# Designing a minibinder against bacterial dTDP-4-dehydrorhamnose 3,5-epimerase

Target sequence: MLDGLIITHLKQISHPKGNIFHAMKSSDVGYSGFGEAYFSEVYFGEVKGWKKHTKMVLNLVVPVGKIKFVVYDDRTESSTYGQFYQTELSADNYCRLTVPQGVWLAFQGTGELRNLLLNLASIPHDPNESEVKSLNDIKFEW

Starting binder sequence: NEEDRKRLKRLKKKLRRARKVRRRVQKYLRRTRRKIREAGGSANGKALKAQAKRLEAMLRAVRRYISKLKRQIKKLN

In silico complex, binder last:
């Protein structure tokens, strides 16, 4: 596991009118304040990224479809410097991925129809705290 | 070598799955276009046209991925 990266199993509660998918409580591990929440969609095979946040902590949940997340750690002080971590989240592997500041994130749609993530972000959008790299700048076999 | 054989096996599996996804998206698009023709310009037809545009985008995405996988496989041959 990369330094500061957290995976938290989430509850799905059966209900005859439709199930309840827990996302996050303010008391949960990985919560560091609320700035904004948004959904991001990614079609099958498409990859979004790489993106690094220097202030925002991400809390990512996949309620619809399947999304493979890949995190790359290039923090020079990290005990996991130079390592990749990957996980595929879905309703069948229902977890929250907490992404610390300073690491690179990319993700690929792996469900055949709609793939939708929710980001419960610790701060509102701020273009001055994020960096981007093209997919070819960090080698990963998608 | 053995690493290339493992990588080729993984890529071929991804390609088979991607081709299956392409076929399903194509099927949904055909069904949606038929419904658009049957709706004849009604308000329901506008929503169906939006659905078709989304399916067309999904089809372009899976075709791009298939092309990438084919190129990666070719490099190992």
């Amino acid at each position: 596991m990369l330094d500061g990266l957290i995976i938290t199993h989430l509850k799905q509660i059966s209900h005859p009118k439709g199930n309840i998918f827990h996302a996050m409580k303010s008391s949960d591990v990985g919560y560091s304040g609320f700035g904004e929440a948004y959904f991001s969609e990614v079609y099958f095979g498409e990859v979004k990224g790489w993106k690094k946040h220097t202030k925002m902590v991400l809390n990512l949940v996949v309620p619809v479809g399947k999304i493979k997340f890949v995190v790359y750690d290039d923090r020079t002080e990290s005990s996991t410097y130079g390592q990749f971590y990957q996980t595929e989240l879905s309703a069948d592997n229902y977890c929250r991925l907490t992404v610390p500041q300073g690491v690179w994130l990319a993700f690929q749609g792996t469900g055949e129809l709609r793939n939708l993530l929710l980001n419960l972000a610790s701060i509102p959008h701020d273009p001055n705290e994020s960096e981007v790299k093209s997919l070819n700048d960090i080698k990963f076999e998608w | 070598n053995e690493e290339d054989r493992k990588r080729l096996k993984r890529l071929k599996k991804k390609l088979r799955r991607a081709r299956k996804v392409r076929r399903r998206v194509q099927k949904y698009l055909r069904r949606t276009r038929r419904k658009i023709r049957e709706a004849g310009g009604s308000a329901n037809g506008k929503a169906l046209k939006a659905q078709a545009k989304r399916l067309e985008a999904m089809l372009r995405a899976v075709r791009r991925y298939i092309s990438k996988l084919k190129r990666q496989i070719k490099k190992l041959n």

All structures and outcomes here are computed predictions, and none has been confirmed by experiment.

## The target's C-terminus and the surface around its Y43

The first design makes the swap R7N, early in the binder's first helix, and it appears to hurt predicted binding. R7 lies against target E141 and forms a salt bridge with it. The shorter, neutral asparagine makes no lasting contact, and binder R10 loses its own bridge to E141. Weaker charge pairing is the likely cost. The starting binder remains the reference, the best design so far, on which each new swap is made.

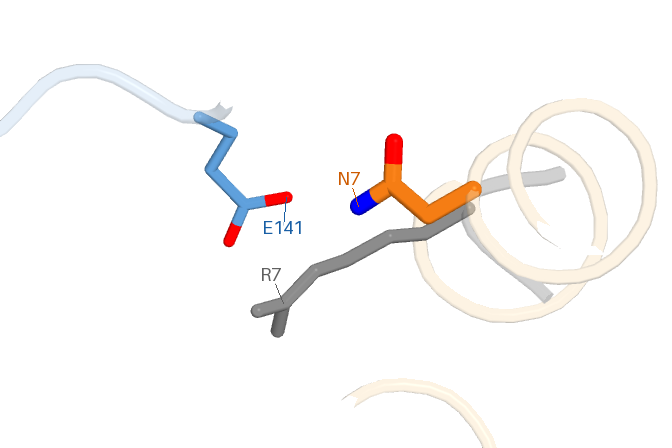
R7N beside target E141, with the old side chain in gray, the new one in orange and the target in blue. The close-ups each come from a single predicted structure, whose polar contacts are dashed; some don't hold up in repeat predictions, and the text doesn't count them.

Introduce M58Y in the second helix, and predicted binding improves. Like methionine, tyrosine rests on target Y43 and L113, but it also reaches target R114 and hydrogen bonds to its backbone. Elsewhere, binder K14 gains a salt bridge to target E141, while binder R7 stops packing against that glutamate. The gain could therefore be local or reflect a small adjustment of the whole interface. This design becomes the reference.

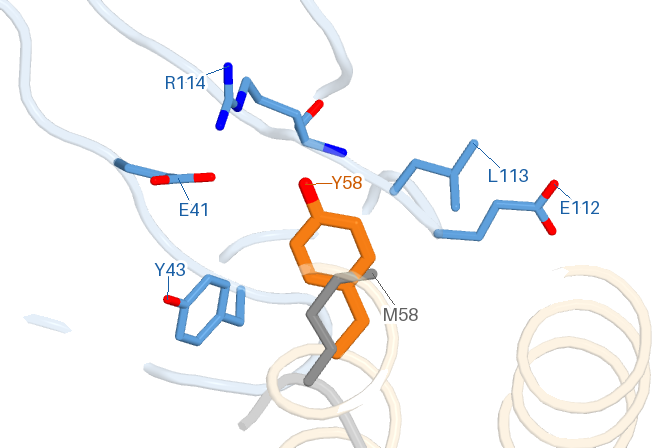
M58Y among target E41, Y43, E112, L113 and R114.

Pairing R7A with K14Y in the first helix greatly weakens predicted affinity. Both original residues form salt bridges with target E141, and K14 also lies against target W142 and bonds to its backbone. The variant cannot be placed reliably on the target. Removing two positive charges is a plausible cause, but neither swap can be blamed alone.

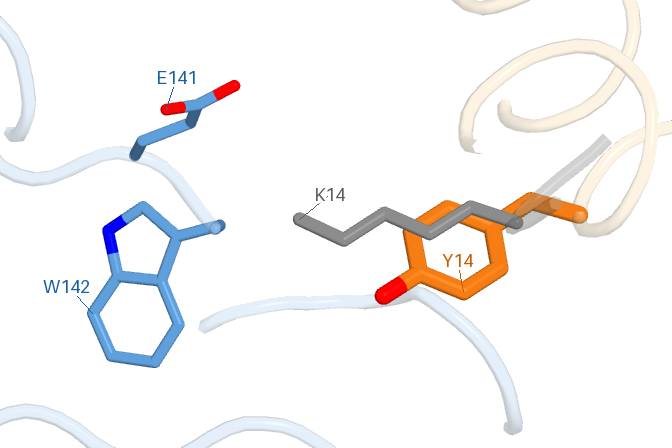
K14Y with target E141 and W142.

With A61S in the second helix, the binder is predicted to perform on a par with the reference. Serine keeps alanine's contacts with target Y43 and E46 and adds a hydrogen bond to E46. Such a bond may gain little because it replaces bonds to water. Alanine stays.

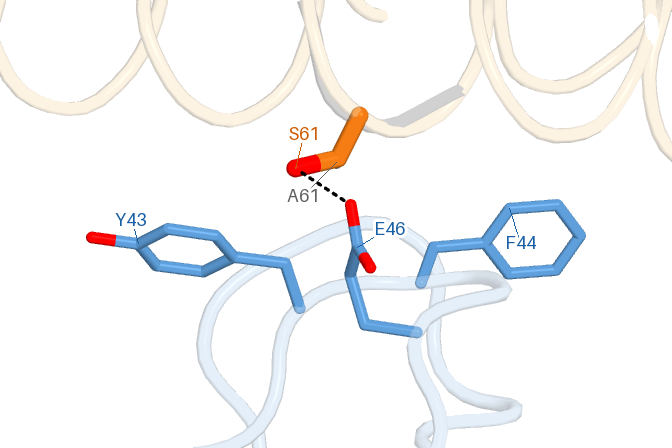
A61S with target Y43, F44 and E46.

The combination of R17D and Y58I, one swap in each helix, has essentially no computed effect. Binder R17 rests on target F44 and bonds to the backbone of target T110, but sits near the positive target K66. Aspartate gives up both the contacts and the repulsion. Isoleucine still touches target Y43 and L113 but loses R114. Gains and losses may cancel, and neither swap is kept.

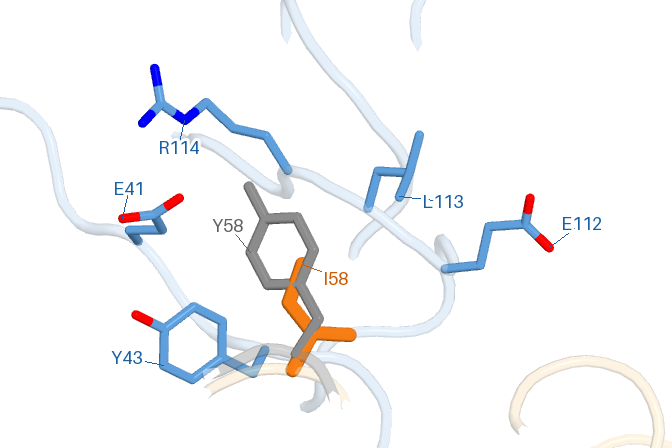
Y58I among target E41, Y43, E112, L113 and R114.

Making K14A and R17M together in the first helix appears to hurt predicted binding severely. The swaps remove the lysine that engages target E141 and W142 and the arginine that reaches target F44 and T110, and no dependable binding arrangement emerges. Since the preceding design tolerates losing R17, suspicion falls on K14, although this pair does not isolate it.

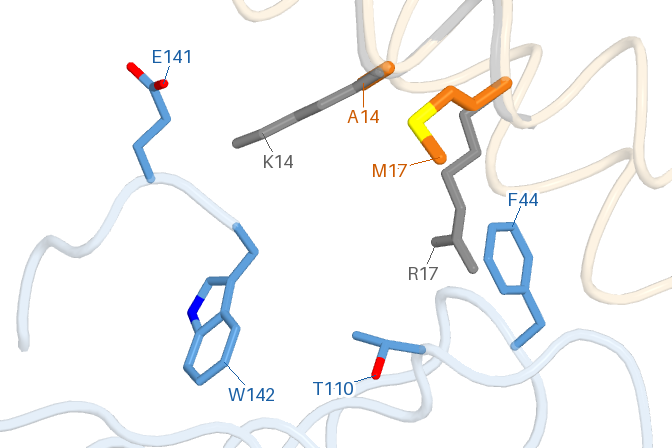
R17M and K14A, overlaid on the earlier design's pose, with target F44, T110, E141 and W142.

## The target loop from E112 to R114

Introduce Y28R, farther along the first helix, and the result is better predicted binding. Both side chains lie against target L113, so the contacts alone do not explain the gain. A positive charge near target E112 may contribute. The reference now carries R28 and Y58.

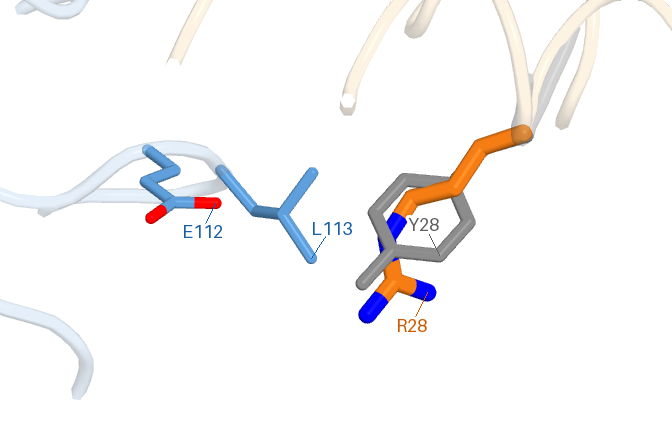
Y28R with target E112 and L113.

Y58E, in the second helix, leaves predicted affinity about where it is. Glutamate touches only target Y43, giving up target L113 and R114. Among other shifts, binder R17 gains a salt bridge to target E112, and binder R54 gains one to target E41. These may compensate, which suggests that tyrosine's extra contacts are not indispensable. The reference keeps Y58.

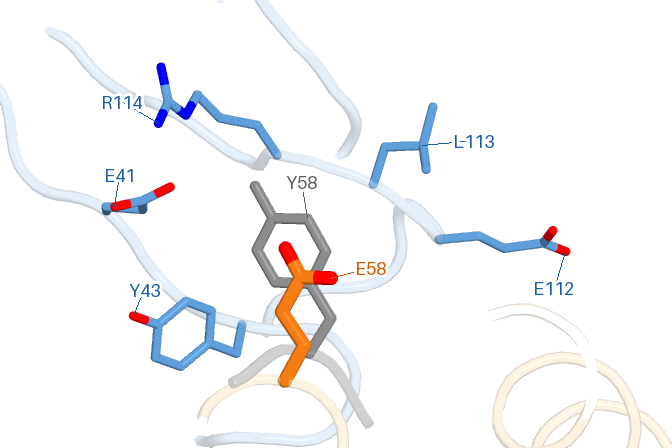
Y58E among target E41, Y43, E112, L113 and R114.

## The first helix along target E141 and F44

The R10E design is predicted to perform far worse than the reference. Arginine forms a salt bridge with target E141, whereas glutamate finds no stable partner. Binder K14 also loses its bonds to E141 and its packing on target W142. An acid facing another acid probably unsettles this whole end of the interface.

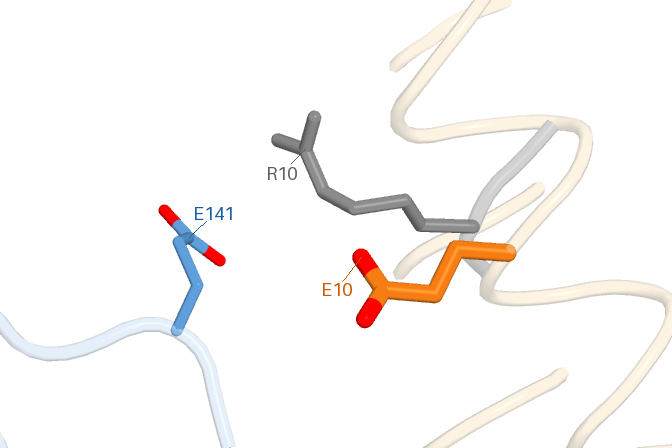
R10E beside target E141.

V21W, in the middle of the helix, is computed to be unfavorable. Tryptophan retains valine's contacts with target F44 and E112 and adds target L113. However, binder K14 loses its bonds to target E141 and no longer rests on target W142. The large ring may shift the helix, so that more contact at one site costs contact at another.

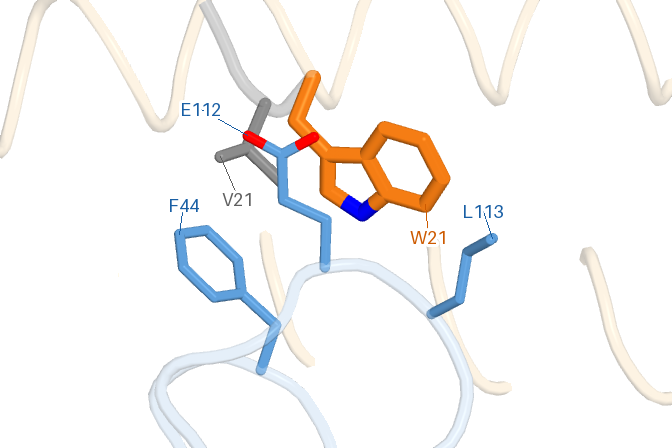
V21W with target F44, E112 and L113.

Combining R17Y with the second-helix swap Y58I seems neutral for predicted binding. Y17 still rests on target F44, avoids the like charge of target K66, and hydrogen bonds to target E112 instead of T110. I58 again keeps target Y43 and L113 while losing R114. Both positions appear adaptable, at least in combination, and the reference is unchanged.

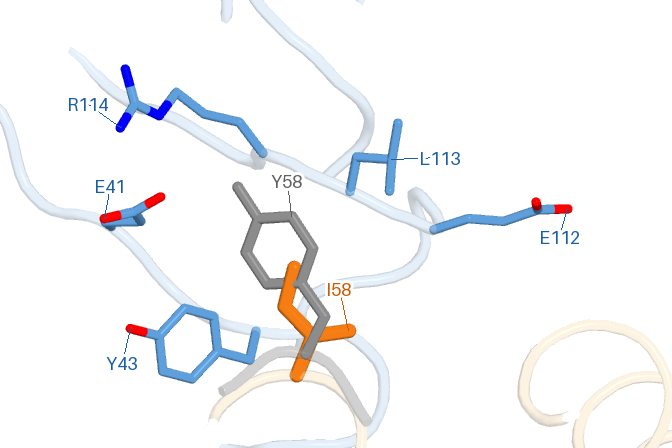
Y58I with target E41, Y43, E112, L113 and R114.

Introduce V21H and predicted binding declines sharply. Histidine touches target F44 and E112, as valine does, and even bonds to the E112 backbone. Yet binder R17, one turn away, loses target F44 and T110. Other designs tolerate replacing R17, so this may be a symptom of poor fit. Together with V21W, the result suggests that position 21 suits a compact side chain better than a ring.

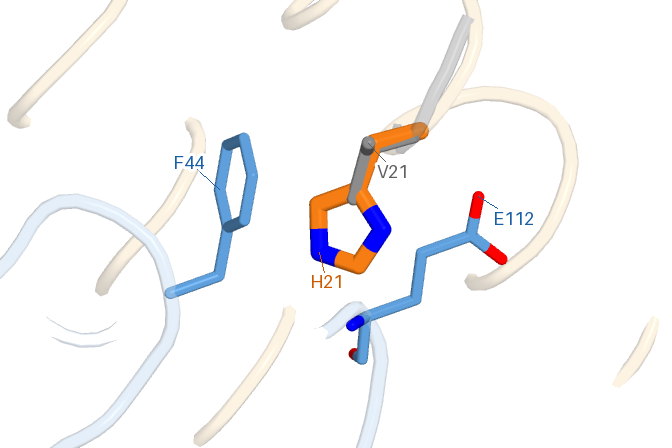
V21H with target F44 and E112.

R10P together with R17V greatly lowers predicted affinity. In the reference, R10 pairs with target E141 and R17 meets target F44 and T110; the variant's placement is too uncertain to assign contacts. Proline removes a charge and tends to disrupt helices, but its share of the loss cannot be separated from valine's.

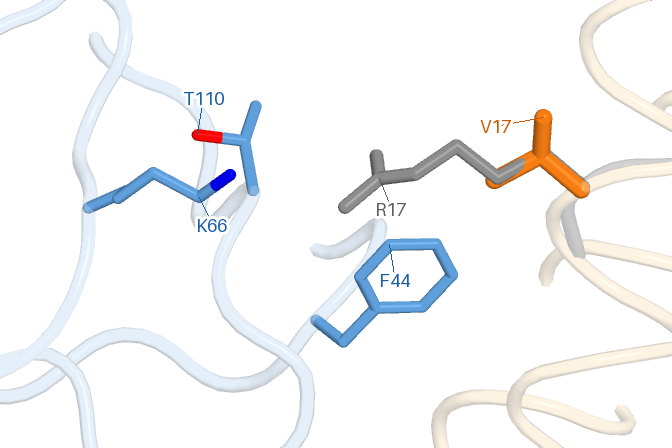
R17V, overlaid on the earlier design's pose, with target F44, K66 and T110.

## Both helices around target Y43 to E46 and E112

With V25N in the first helix and K68R in the second, the binder is predicted to outperform the reference. Binder V25 only grazes target E112, and binder K68 only grazes target W142. Their replacements hydrogen bond to the target backbone, N25 at E112 and R68 at G45, although binder Y58 loses its packing on target R114. Turning marginal contacts into hydrogen bonds plausibly helps, but neither swap is tested alone. Both enter the reference.

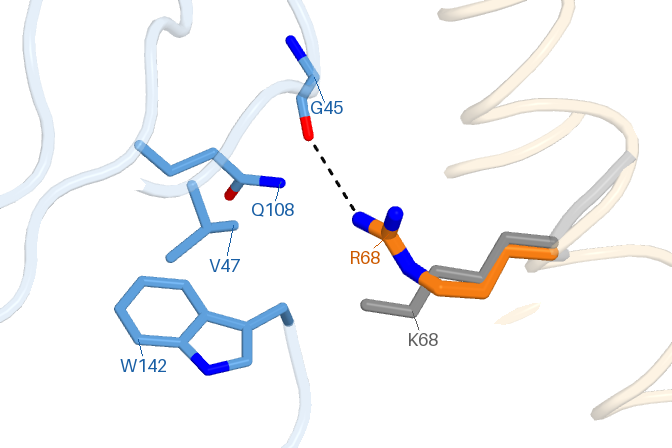
Binder K68R with target G45, V47, Q108 and W142.

The second-helix pair L55Y and A61K is computed to be strongly unfavorable. L55 scarcely reaches target L113, while A61 sits against target Y43 and E46. The variant has no trustworthy docked position. Lysine may crowd a site that accepts alanine and serine, but the larger residue at 55 could also be responsible.

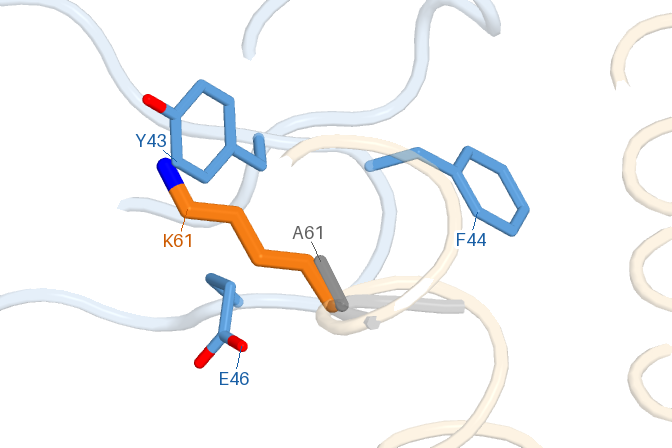
A61K, overlaid on the earlier design's pose, with target Y43, F44 and E46.

The first-helix reversal R28Y appears to hurt predicted binding badly. In this reference, R28 rests on target L113 and also forms a salt bridge with target E112. Tyrosine holds neither contact. Binder N25 loses its bond to target E112, binder A18 leaves target F44, and binder K14 loses its salt bridge to target E141. This agrees with Y28R and suggests that arginine helps seat the whole helix.

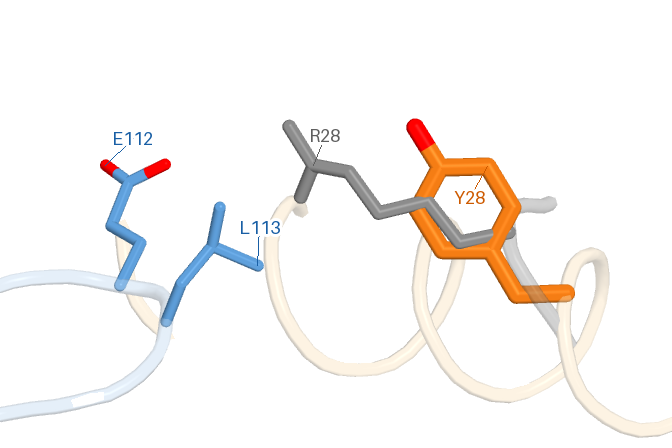
R28Y with target E112 and L113.

Introduce A18G in the first helix and predicted binding hardly shifts. Alanine's methyl group lies against target F44, which glycine only brushes, and binder R68 loses its bond to target G45. Neither contact seems essential on this evidence. The reference keeps alanine.

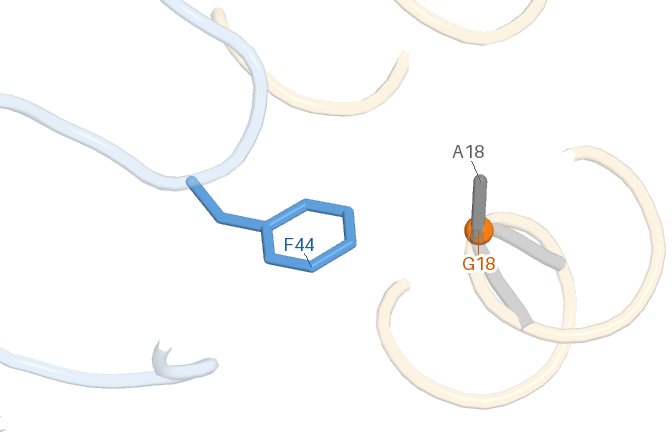
A18G beside target F44.

## The interface as a whole

The best design carries V25N, Y28R, M58Y and K68R. It is predicted to bind far better than the starting binder, and its interface is modelled with confidence.

Final binder sequence: NEEDRKRLKRLKKKLRRARKVRRRNQKRLRRTRRKIREAGGSANGKALKAQAKRLEAYLRAVRRYISRLKRQIKKLN

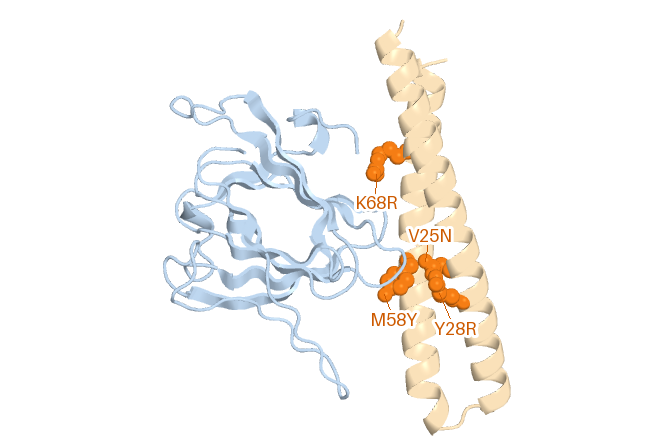
The final complex, with the target in pale blue, the binder in pale orange and the side chains that differ from the start as orange spheres.

The predictions favor a first helix that offers positive side chains to two acidic sites. Binder R7, R10 and K14 gather around target E141, and every design that replaces any of them fares worse. Binder R24 and R28 pair with target E112, with arginine clearly preferred to tyrosine at 28. Between these sites, a compact valine at binder position 21 suits the surface at target F44.

On the second helix, the predictions favor tyrosine over methionine at 58, against target Y43 and L113, although glutamate does about as well, as does isoleucine alongside a swap at 17. A small alanine or serine suits position 61. Binder N25 and R68, both reaching the target backbone, are favored as a pair. Binder A57, V62, R64 and Y65 cover target Y43 to E46, but their preferences are untested.

The predictions argue against removing or reversing the charges facing target E141, and against rings at binder position 21. Less certainly, because the evidence comes from paired swaps, they discourage proline in the first helix and added bulk at binder positions 55 and 61. An extra contact is worth little if the rest of the interface loosens to make room for it.